Scientist: The target is a gamma-butyrobetaine hydroxylase-like N-terminal domain-containing protein from Bacteria candidate phyla, possibly just one domain of it: MQRPDLPKNSQRATLHWVSDAELGITWADGHESVYSLAHLRKACPCARCKAWPSKDDQGFPIWPVERDLHATAVNPVGRYAIQFVWSDGHQTGYYPYDYLRKLCPCAGCQAK

The starting binder is an antibody Fv, numbered sequentially along each chain: VH: EVQLVESGGGLVQPGGSLRLSCAASGFTFSSYSMSWVRQAPGKGLEWVSVIYSSGRAYYADSVKGRFTISRHNSKNTLYLQMNSLRAEDTAVYYCARLAGEFHVWGQGTTVTVSS VL: DIVMTQSPSFLSASVGDRVTITCRASQGIKWNNLAWYQQKPGKAPKLLIYAVDELESGVPSRFSGSGSGTEFTLTISSLQPEDFATYYCQQYYQAVPRTFGQGTKLEIK

The two are predicted to dock like this:
């Protein structure tokens, strides 16, 4: 007996480390997303990061990416989001799972 | 029902090459990450490689540079190209569908690397 | 890499026995990313338990999992004839590489 395929619905997510610099998320619909930590750092949804004046064509801040950026912790926020504690000291961004699903860098998700 | 069926195993000499295939059915193949896991005779399980739905691929250190995982989503097929084969690559190779863990497994195909 | 070590490597038991298999990780496993598999001779592994303690569909309720951090257990509450197999734990917290325990072979006494 196997878990059945589910319709696209991202209410449940399973996290795993793909590498020292890449976080994987398995979604309830069976889709798997792989995020670079640099991308997640640039996509921080906190007010300070949103206010950064230089933006790329996706609307994310343009700033020097620190060499060896990593997460020192990844914490749950209720049942709806996660918080990263970044090696640059930043920790104020809460990433809802809905937001993370929209961030998925795969071609299928981004073509929407 | 979800099915994974491996093929392409056989006897090959050291330094040789083989390409394994895994035919998938019963699910939306393009939405899932897929993996190869191997088991040497009388030994435990060893993860070999993963390919994510995005197409990004990762490998165990023991096979990096020699093995290439790939997928053809319209054919519902996972592949493992194995080059520069060694005696220690002798194993049953399983195809697996991921849900974080190895959720669904194929029956395996046997690769024997021997002079 | 996270090294998974099972104990015992070999276990002899009788039908009706309670059996406990232990899996230890060289580093803490977060997010409950720990699974157990059953493998019978000549067959592919079968998922029993994921997320430490969640039974896969169709797995009998005599199987249970528990643990956190670096120590995890699989328990079979009343051993049945079809339960004689090799059991593997597997972590998927660090997914490259995903790693398995060396296995526990459970045989009839």
């Amino acid at each position: 007996m196997q878990r059945p395929d589910l319709p696209k619905n991202s209410q449940r997510a399973t996290l795993h480390w793909v590498s020292d610099a890449e976080l994987g998320i398995t979604w309830a619909d069976g889709h798997e997303s792989v995020y670079s930590l640099a991308h997640l750092r640039k996509a921080c949804p906190c007010a300070r990061c949103k206010a950064w004046p230089s933006k790329d064509d996706q609307g994310f801040p343009i700033w020097p990416v620190e060499r060896d950026l990593h997460a020192t912790a990844v914490n749950p926020v209720g049942r709806y989001a996660i918080q990263f504690v970044w090696s640059d000291g930043h920790q104020t961004g809460y990433y809802p799972y809905d937001y993370l699903r929209k961030l998925c860098p795969c071609a299928g998700c981004q073509a929407k | 029902e979800v099915q994974l069926v491996e093929s392409g195993g056989g006897l090959v000499q050291p330094g040789g090459s083989l390409r394994l295939s895994c035919a998938a059915s019963g699910f939306t193949f393009s939405s899932y990450s897929m993996s190869w896991v191997r088991q040497a005779p009388g030994k435990g399980l060893e993860w070999v490689s993963v390919i994510y739905s995005s197409g990004r691929a990762y490998y165990a250190d023991s096979v990096k540079g020699r093995f290439t995982i790939s997928r053809h989503n319209s054919k519902n097929t996972l592949y493992l190209q194995m080059n520069s084969l060694r005696a220690e690559d002798t194993a049953v190779y399983y195809c697996a569908r991921l849900a974080g863990e190895f959720h669904v497994w194929g029956q395996g195909t046997t690769v024997t690397v021997s002079s | 890499d996270i090294v998974m070590t099972q104990s015992p490597s070999f276990l002899s038991a009788s039908v009706g026995d309670r059996v406990t298999i232990t899996c230890r990780a060289s580093q803490g496993i977060k997010w409950n990313n720990l699974a157990w598999y059953q493998q019978k001779p000549g067959k592919a592994p079968k998922l029993l338990i994921y997320a430490v303690d969640e039974l896969e569909s169709g797995v009998p309720s005599r199987f249970s999992g528990s643990g956190s951090g670096t120590e995890f257990t699989l328990t079979i509450s009343s051993l049945q004839p079809e339960d004689f197999a090799t059991y593997y734990c597997q972590q998927y917290y660090q997914a490259v590489p995903r790693t398995f325990g060396q296995g526990t072979k459970l045989e009839i006494k």

How does it sit?

Colleague: The structures here are models, so every effect on binding is a prediction, not a measurement. The heavy chain gathers around the target's Glu32 and Val34 and reaches its Glu22. The light chain's CDR-L1 and CDR-L3 lie along the target strand running from Leu15 to Val18.

Scientist: The first variant combines heavy Ser31 to Asp with light Glu54 to Asp. The serine grazes target Gly30, His31 and Glu32, while the glutamate makes no lasting contact. Is the pair beneficial?

Colleague: Yes, it is predicted to be, and it becomes the current lead. Heavy Asp31 makes a backbone hydrogen bond with target His31, and light Asp54 stays off the target. The new bond may help, but neither mutation is tested alone.

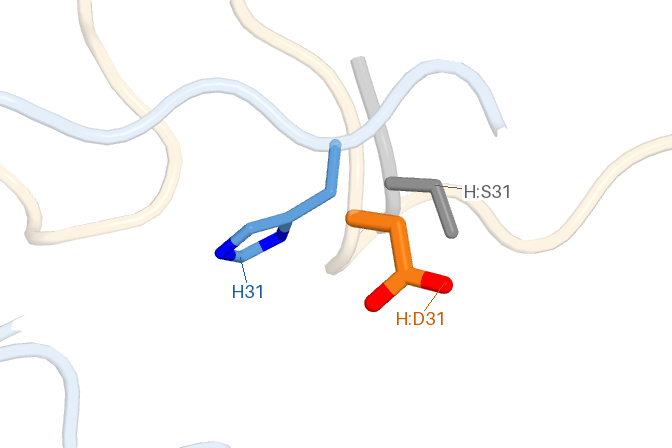
Heavy Ser31 to Asp beside target His31, with the old side chain gray, the new one orange and the target blue. Each close-up shows one of several predicted models, with close polar atoms joined by dashes; the discussion ignores those that don't recur across predictions.

Scientist: Light Arg98, in CDR-L3, only brushes target His16. Does binding survive Arg98 to Tyr intact?

Colleague: No, predicted binding weakens sharply, and no reliable pose emerges. So faint a contact doesn't explain that. Perhaps the arginine supports its loop in a way a rigid ring cannot.

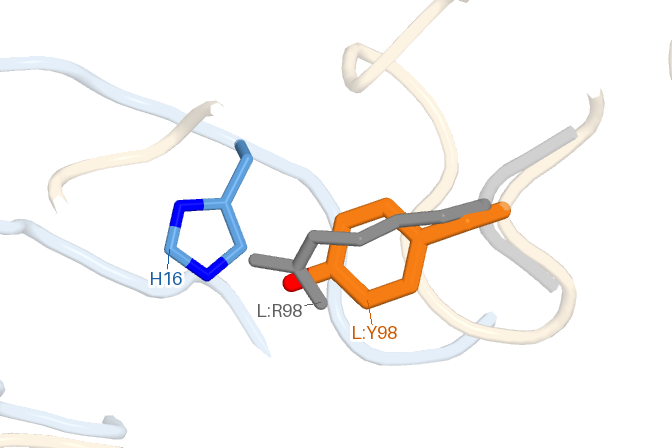
Light Arg98 to Tyr, with target His16.

Scientist: Heavy Tyr52, in CDR-H2, hydrogen bonds to target His16 and rests against Val18, Glu32 and Val34. Does Tyr52 to Phe strengthen the hold?

Colleague: No, modelled binding gets weaker, and the placement becomes uncertain. Phenylalanine keeps the ring but lacks the hydroxyl, which suggests that a polar tip suits this spot between the target's histidine and glutamate.

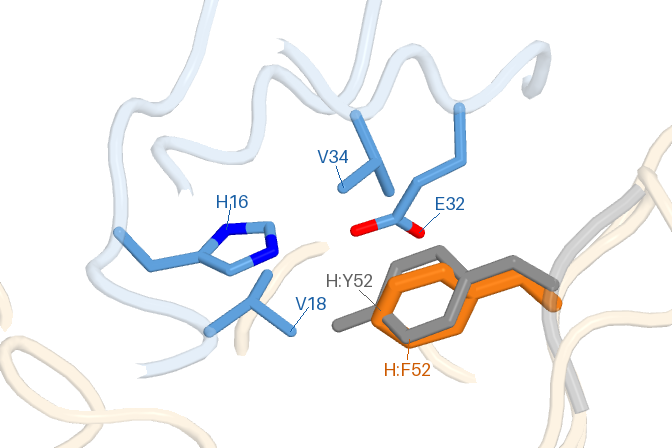
Heavy Tyr52 to Phe among target His16, Val18, Glu32 and Val34.

Scientist: Take heavy Asp31 to Ser with light Tyr93 to Leu. The aspartate has its backbone bond to target His31. The tyrosine, in CDR-L3, lies against target Trp17, pairing backbones with it and adding another hydrogen bond. Can I order this without worrying about losing binding?

Colleague: No, binding likely drops a long way, and the model settles on no pose. The starting design docks with serine at heavy 31, so I suspect the loss of the aromatic ring beside Trp17, though this variant can't separate the two.

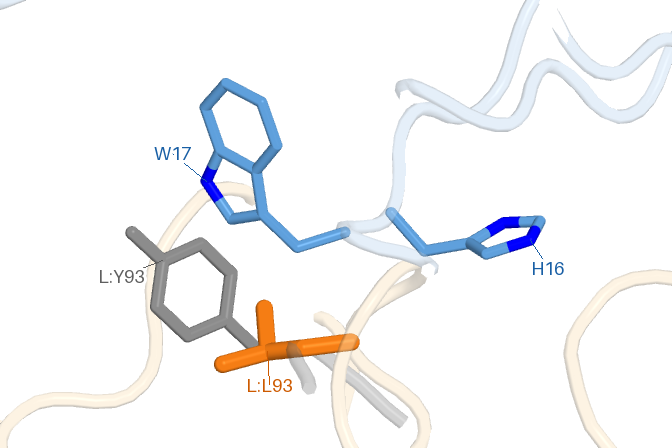
Light Tyr93 to Leu, overlaid on the earlier design's pose, with target His16 and Trp17.

Scientist: Light Tyr92, also in CDR-L3, just skims target Thr14 and His16. Does Tyr92 to Ser make this a better binder?

Colleague: Yes, by prediction it does, and this is now the current lead. Ser92 only skims His16, but the pose shifts: heavy Leu98 comes against target Glu32, while light Tyr93 loses a hydrogen bond to Trp17. Removing a bulky, little-used ring may let the antibody settle more comfortably.

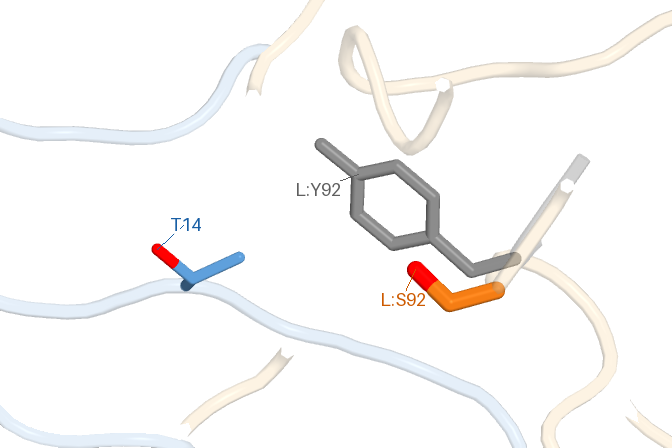
Light Tyr92 to Ser, with target Thr14.

Scientist: In CDR-L1, light Asn33 now hydrogen bonds to target Asn9 and the backbone of Leu15, while light Ser92 has that faint contact with His16. Can Asn33 to Asp with Ser92 to Tyr be regarded as beneficial?

Colleague: No, the prediction is strongly detrimental, with no trustworthy pose. Restoring the tyrosine undoes the previous gain. Aspartate also lacks asparagine's side-chain hydrogen bond donor, and its charge would sit poorly against a backbone carbonyl. Both could contribute.

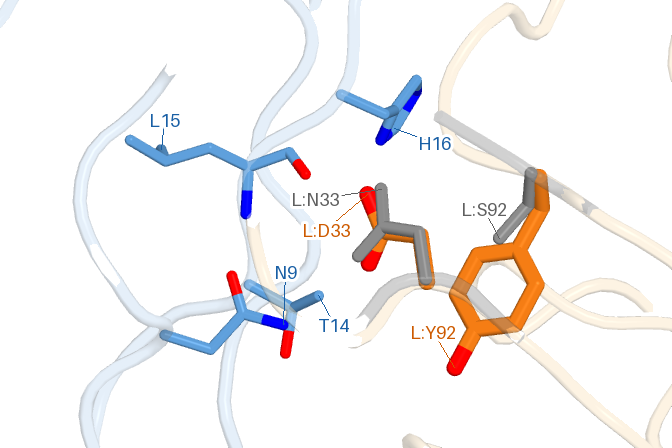
Light Asn33 to Asp and Ser92 to Tyr, overlaid on the earlier pose, with target Asn9, Thr14, Leu15 and His16.

Scientist: Heavy Ser33, in CDR-H1, hydrogen bonds to target Glu32. Does binding come through Ser33 to Ala intact?

Colleague: Yes, predicted binding is about the same, and the current lead stays. Alanine nestles against Glu32 without the hydrogen bond. The hydroxyl seems dispensable, perhaps because heavy Gly100 can also engage that glutamate.

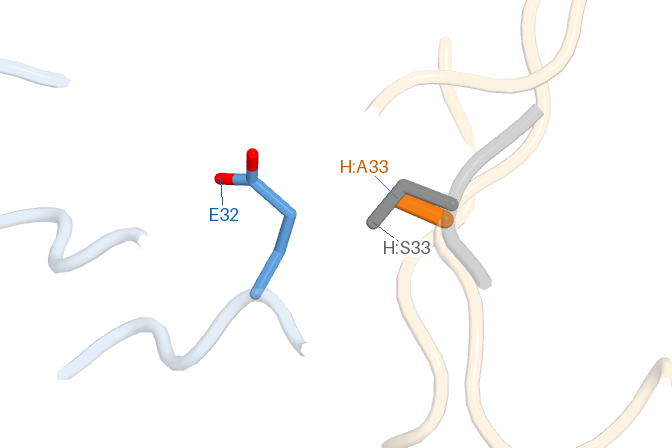
Heavy Ser33 to Ala beside target Glu32.

Scientist: Does heavy Ser33 to Gln, replacing that same partner of target Glu32, strengthen the hold?

Colleague: No, computed binding gets much weaker, and no dependable pose remains. Glutamine can donate hydrogen bonds, yet alanine, which can't, is tolerated. That points to a shortage of room.

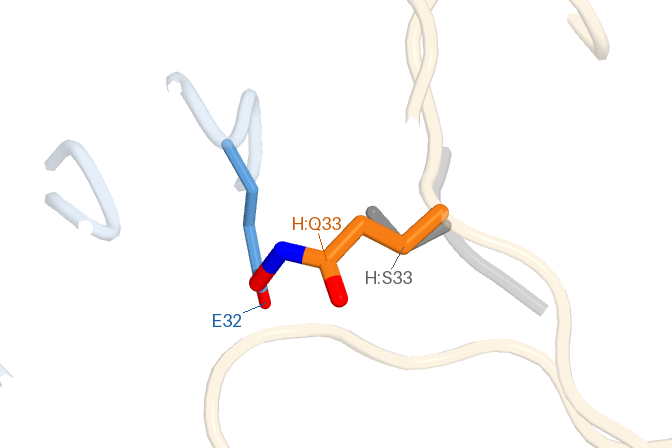
Heavy Ser33 to Gln beside target Glu32.

Scientist: Light Asn32 grazes target Lys8, and light Asn33 bonds to Asn9 and the Leu15 backbone. Could I order Asn32 to Thr with Asn33 to Asp and not lose binding?

Colleague: No, binding is expected to fall steeply, with no convincing placement. Both variants containing light Asp33 fare badly, which makes it the natural suspect, although each carries a second mutation.

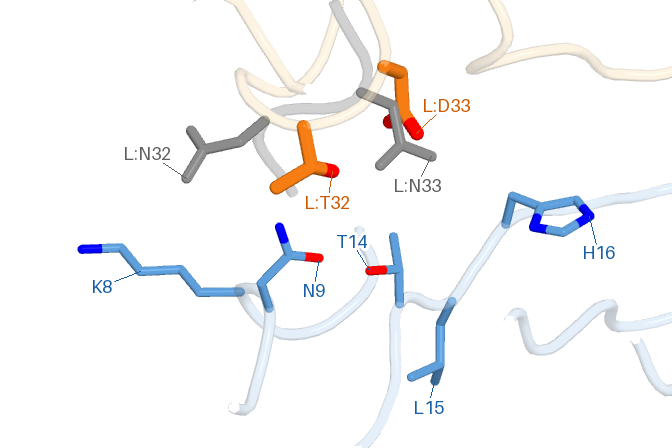
Light Asn32 to Thr and Asn33 to Asp, with target Lys8, Asn9, Thr14, Leu15 and His16.

Scientist: Heavy Ser54, in CDR-H2, sits against Cys106 in a target loop. Does Ser54 to Arg make a better binder?

Colleague: No, a worse one in the model. Arginine touches both Pro105 and Cys106, but the pose shifts and heavy Ser33 loses its bond to Glu32. Alanine manages without that bond, so the likelier cost is a long side chain nudging the whole antibody out of place.

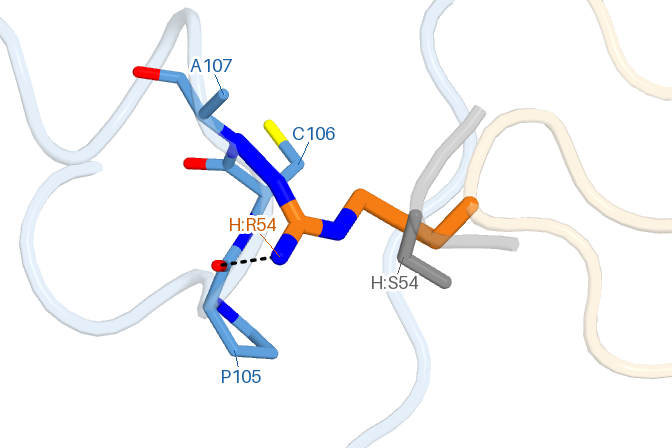
Heavy Ser54 to Arg near target Pro105, Cys106 and Ala107.

Scientist: In the current lead, light Trp31 of CDR-L1 lies against target Leu6 through Asn9 and Leu15. It hydrogen bonds to the Leu6 backbone and, through its own backbone, to Asn9. Is Trp31 to Phe beneficial?

Colleague: No, it is predicted to be detrimental. Phenylalanine keeps Leu15 but otherwise moves to target Val74, Asn75, Pro76 and Ile82. As the pose shifts, heavy Ser54 leaves Cys106 and heavy Leu98 leaves Glu32. A smaller ring without the indole NH apparently anchors this end less well.

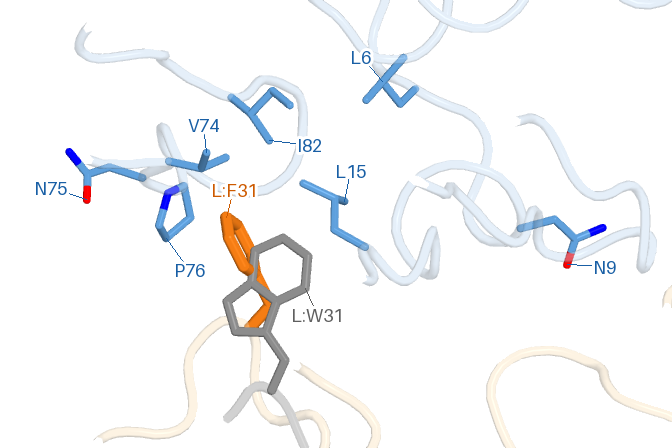
Light Trp31 to Phe, with target Leu6, Asn9, Leu15, Val74, Asn75, Pro76 and Ile82.

Scientist: Consider heavy Ser33 to Lys with light Trp31 to Glu, replacing the serine bonded to target Glu32 and the ring covering Leu6 through Asn9 and Leu15. Does binding survive?

Colleague: No, it weakens greatly in the prediction, and no pose is credible. Lysine could in principle pair with Glu32, but it is long for a site that seems cramped. Glutamate puts a charge where a large ring lay. Either could be enough.

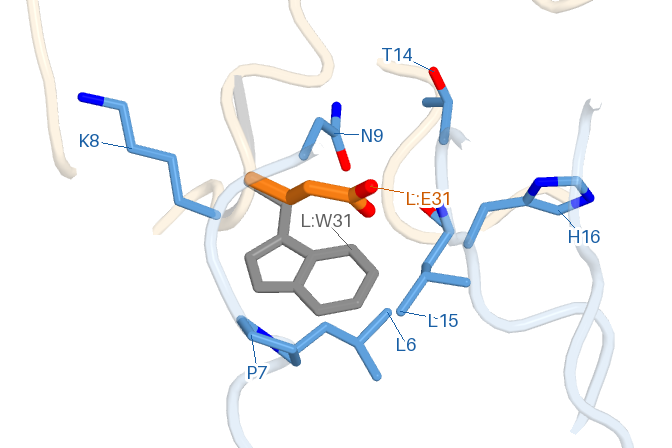
Light Trp31 to Glu, overlaid on the earlier pose, with target Leu6 through Asn9 and Thr14 through His16.

Scientist: Light Val96, in CDR-L3, rests on target Val18. Does Val96 to Leu tighten the hold?

Colleague: No, modelled binding gets far weaker, without a reliable pose. Leucine is also hydrophobic, but it is longer and branches farther out, so this contact probably depends on shape.

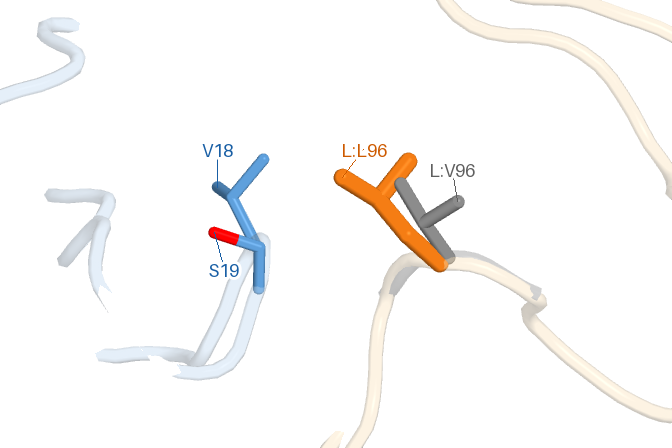
Light Val96 to Leu, overlaid on the earlier pose, with target Val18 and Ser19.

Scientist: Can I order light Val96 to Pro, at that same contact with target Val18, without worrying?

Colleague: No, binding likely drops heavily, and again the placement is unresolved. Proline is compact, but it constrains the backbone right beside light Ala95, which pairs with target Trp17. Together with leucine, this suggests the site needs both valine's shape and an undisturbed loop.

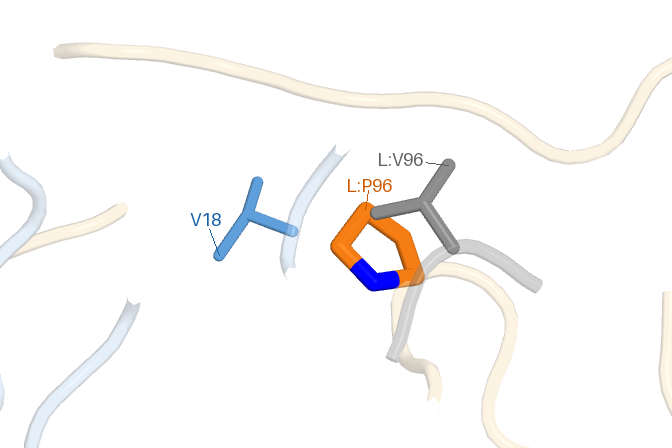
Light Val96 to Pro beside target Val18.

Scientist: Light Lys30, in CDR-L1, leans on target Asp5 and forms a salt bridge with it. Does Lys30 to Gln make a better binder?

Colleague: Yes, the prediction says it does, and it becomes the current lead. Glutamine has no steady contact with the target, but the pose shifts and light Tyr93 regains its hydrogen bond to Trp17. The salt bridge near the target's N-terminus may have been holding the light chain in a less favorable position.

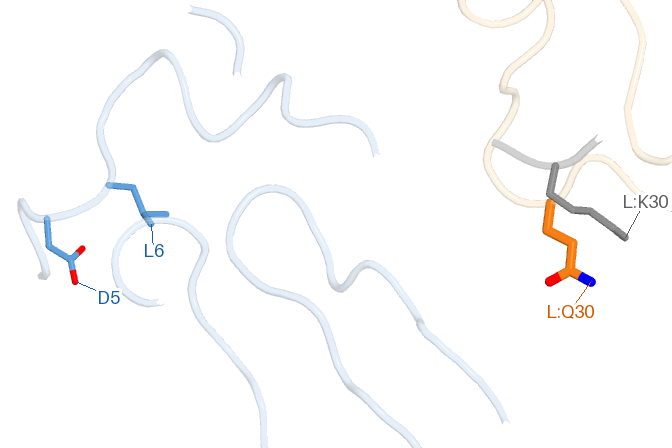
Light Lys30 to Gln near target Asp5 and Leu6.

Scientist: Heavy Ser53, in CDR-H2, now only brushes target His31 and Glu32. Can Ser53 to Leu be regarded as beneficial?

Colleague: No, it is computed to be inconsequential, so it isn't kept. Leucine rests on His31, heavy Ser33 trades its hydrogen bond to Glu32 for packing, and heavy Tyr52 gains contact with Val18 while losing its bond to His16. These seem to cancel, so that bond alone may not explain the earlier preference for Tyr52 over phenylalanine.

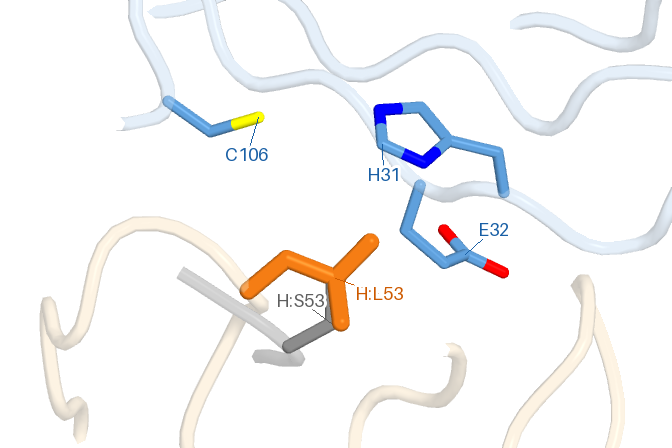
Heavy Ser53 to Leu, with target His31, Glu32 and Cys106.

Scientist: Heavy Arg56 forms a salt bridge with target Glu22, and light Gln94 grazes Trp17. Does binding survive Arg56 to Tyr with Gln94 to Pro intact?

Colleague: No, predicted binding weakens severely, leaving no dependable pose. Tyrosine removes the charge facing Glu22, and proline may distort CDR-L3 between the two residues that pair backbones with Trp17. Their shares can't be separated.

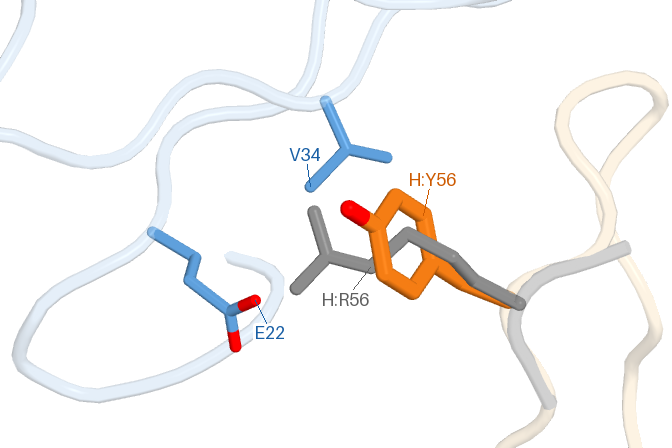
Heavy Arg56 to Tyr, overlaid on the earlier pose, with target Glu22 and Val34.

Scientist: Does light Gln94 to Lys, at that glancing contact with target Trp17, strengthen the hold?

Colleague: No, modelled binding stays roughly where it was, and the current lead is unchanged. Lysine grazes Trp17 just as glutamine does, so the side chain probably points mostly into solvent.

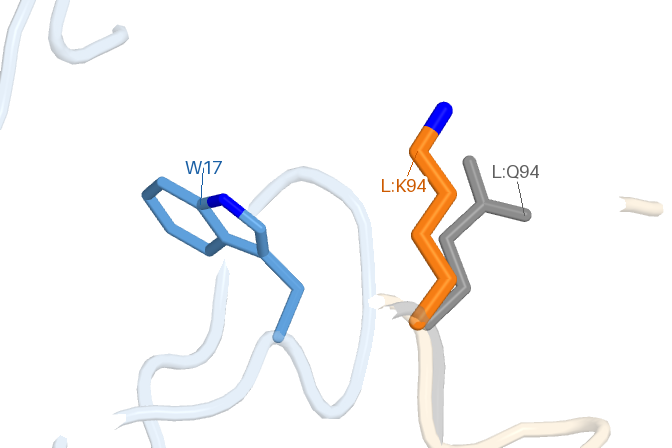
Light Gln94 to Lys beside target Trp17.

Scientist: Which design comes out best overall?

Colleague: The one carrying heavy Ser31 to Asp and light Lys30 to Gln, Glu54 to Asp and Tyr92 to Ser. It is predicted to bind far better than the start, with moderate confidence in the interface. Its sequence is: VH: EVQLVESGGGLVQPGGSLRLSCAASGFTFSDYSMSWVRQAPGKGLEWVSVIYSSGRAYYADSVKGRFTISRHNSKNTLYLQMNSLRAEDTAVYYCARLAGEFHVWGQGTTVTVSS VL: DIVMTQSPSFLSASVGDRVTITCRASQGIQWNNLAWYQQKPGKAPKLLIYAVDDLESGVPSRFSGSGSGTEFTLTISSLQPEDFATYYCQQSYQAVPRTFGQGTKLEIK

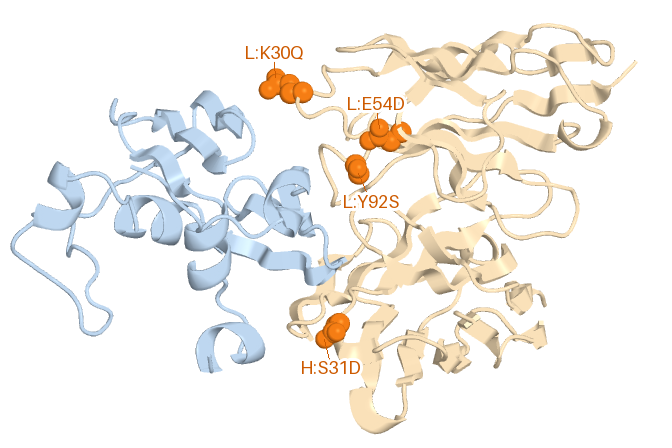
The final complex, with the target pale blue, the binder pale orange and the side chains that differ from the start as orange spheres.

Scientist: So what does this target want from a binder?

Colleague: Along the target's Leu15 to Val18 strand, the predictions favor a large aromatic at light 31, where tryptophan ends up against Leu15, His16, Trp17, Leu23 and Val74. They favor valine at light 96 against Val18. The best design also keeps light Asn33 bonded to the Leu15 backbone, and light Tyr93 and Ala95 paired with Trp17.

Around the target's Glu32, they favor a small residue at heavy 33 and tyrosine at heavy 52, supported by heavy Leu98 and the Gly100 backbone. Target Glu22 is met by heavy Arg56 and Tyr58, though neither is tested alone.

At the edges, they favor serine over tyrosine at light 92 and glutamine over lysine at light 30, while heavy 53 and light 94 allow some change. They argue against long side chains at heavy 33 and 54, leucine or proline at light 96, tyrosine at light 98 and, less certainly, aspartate at light 33. How the whole antibody settles appears to matter more than any one added contact.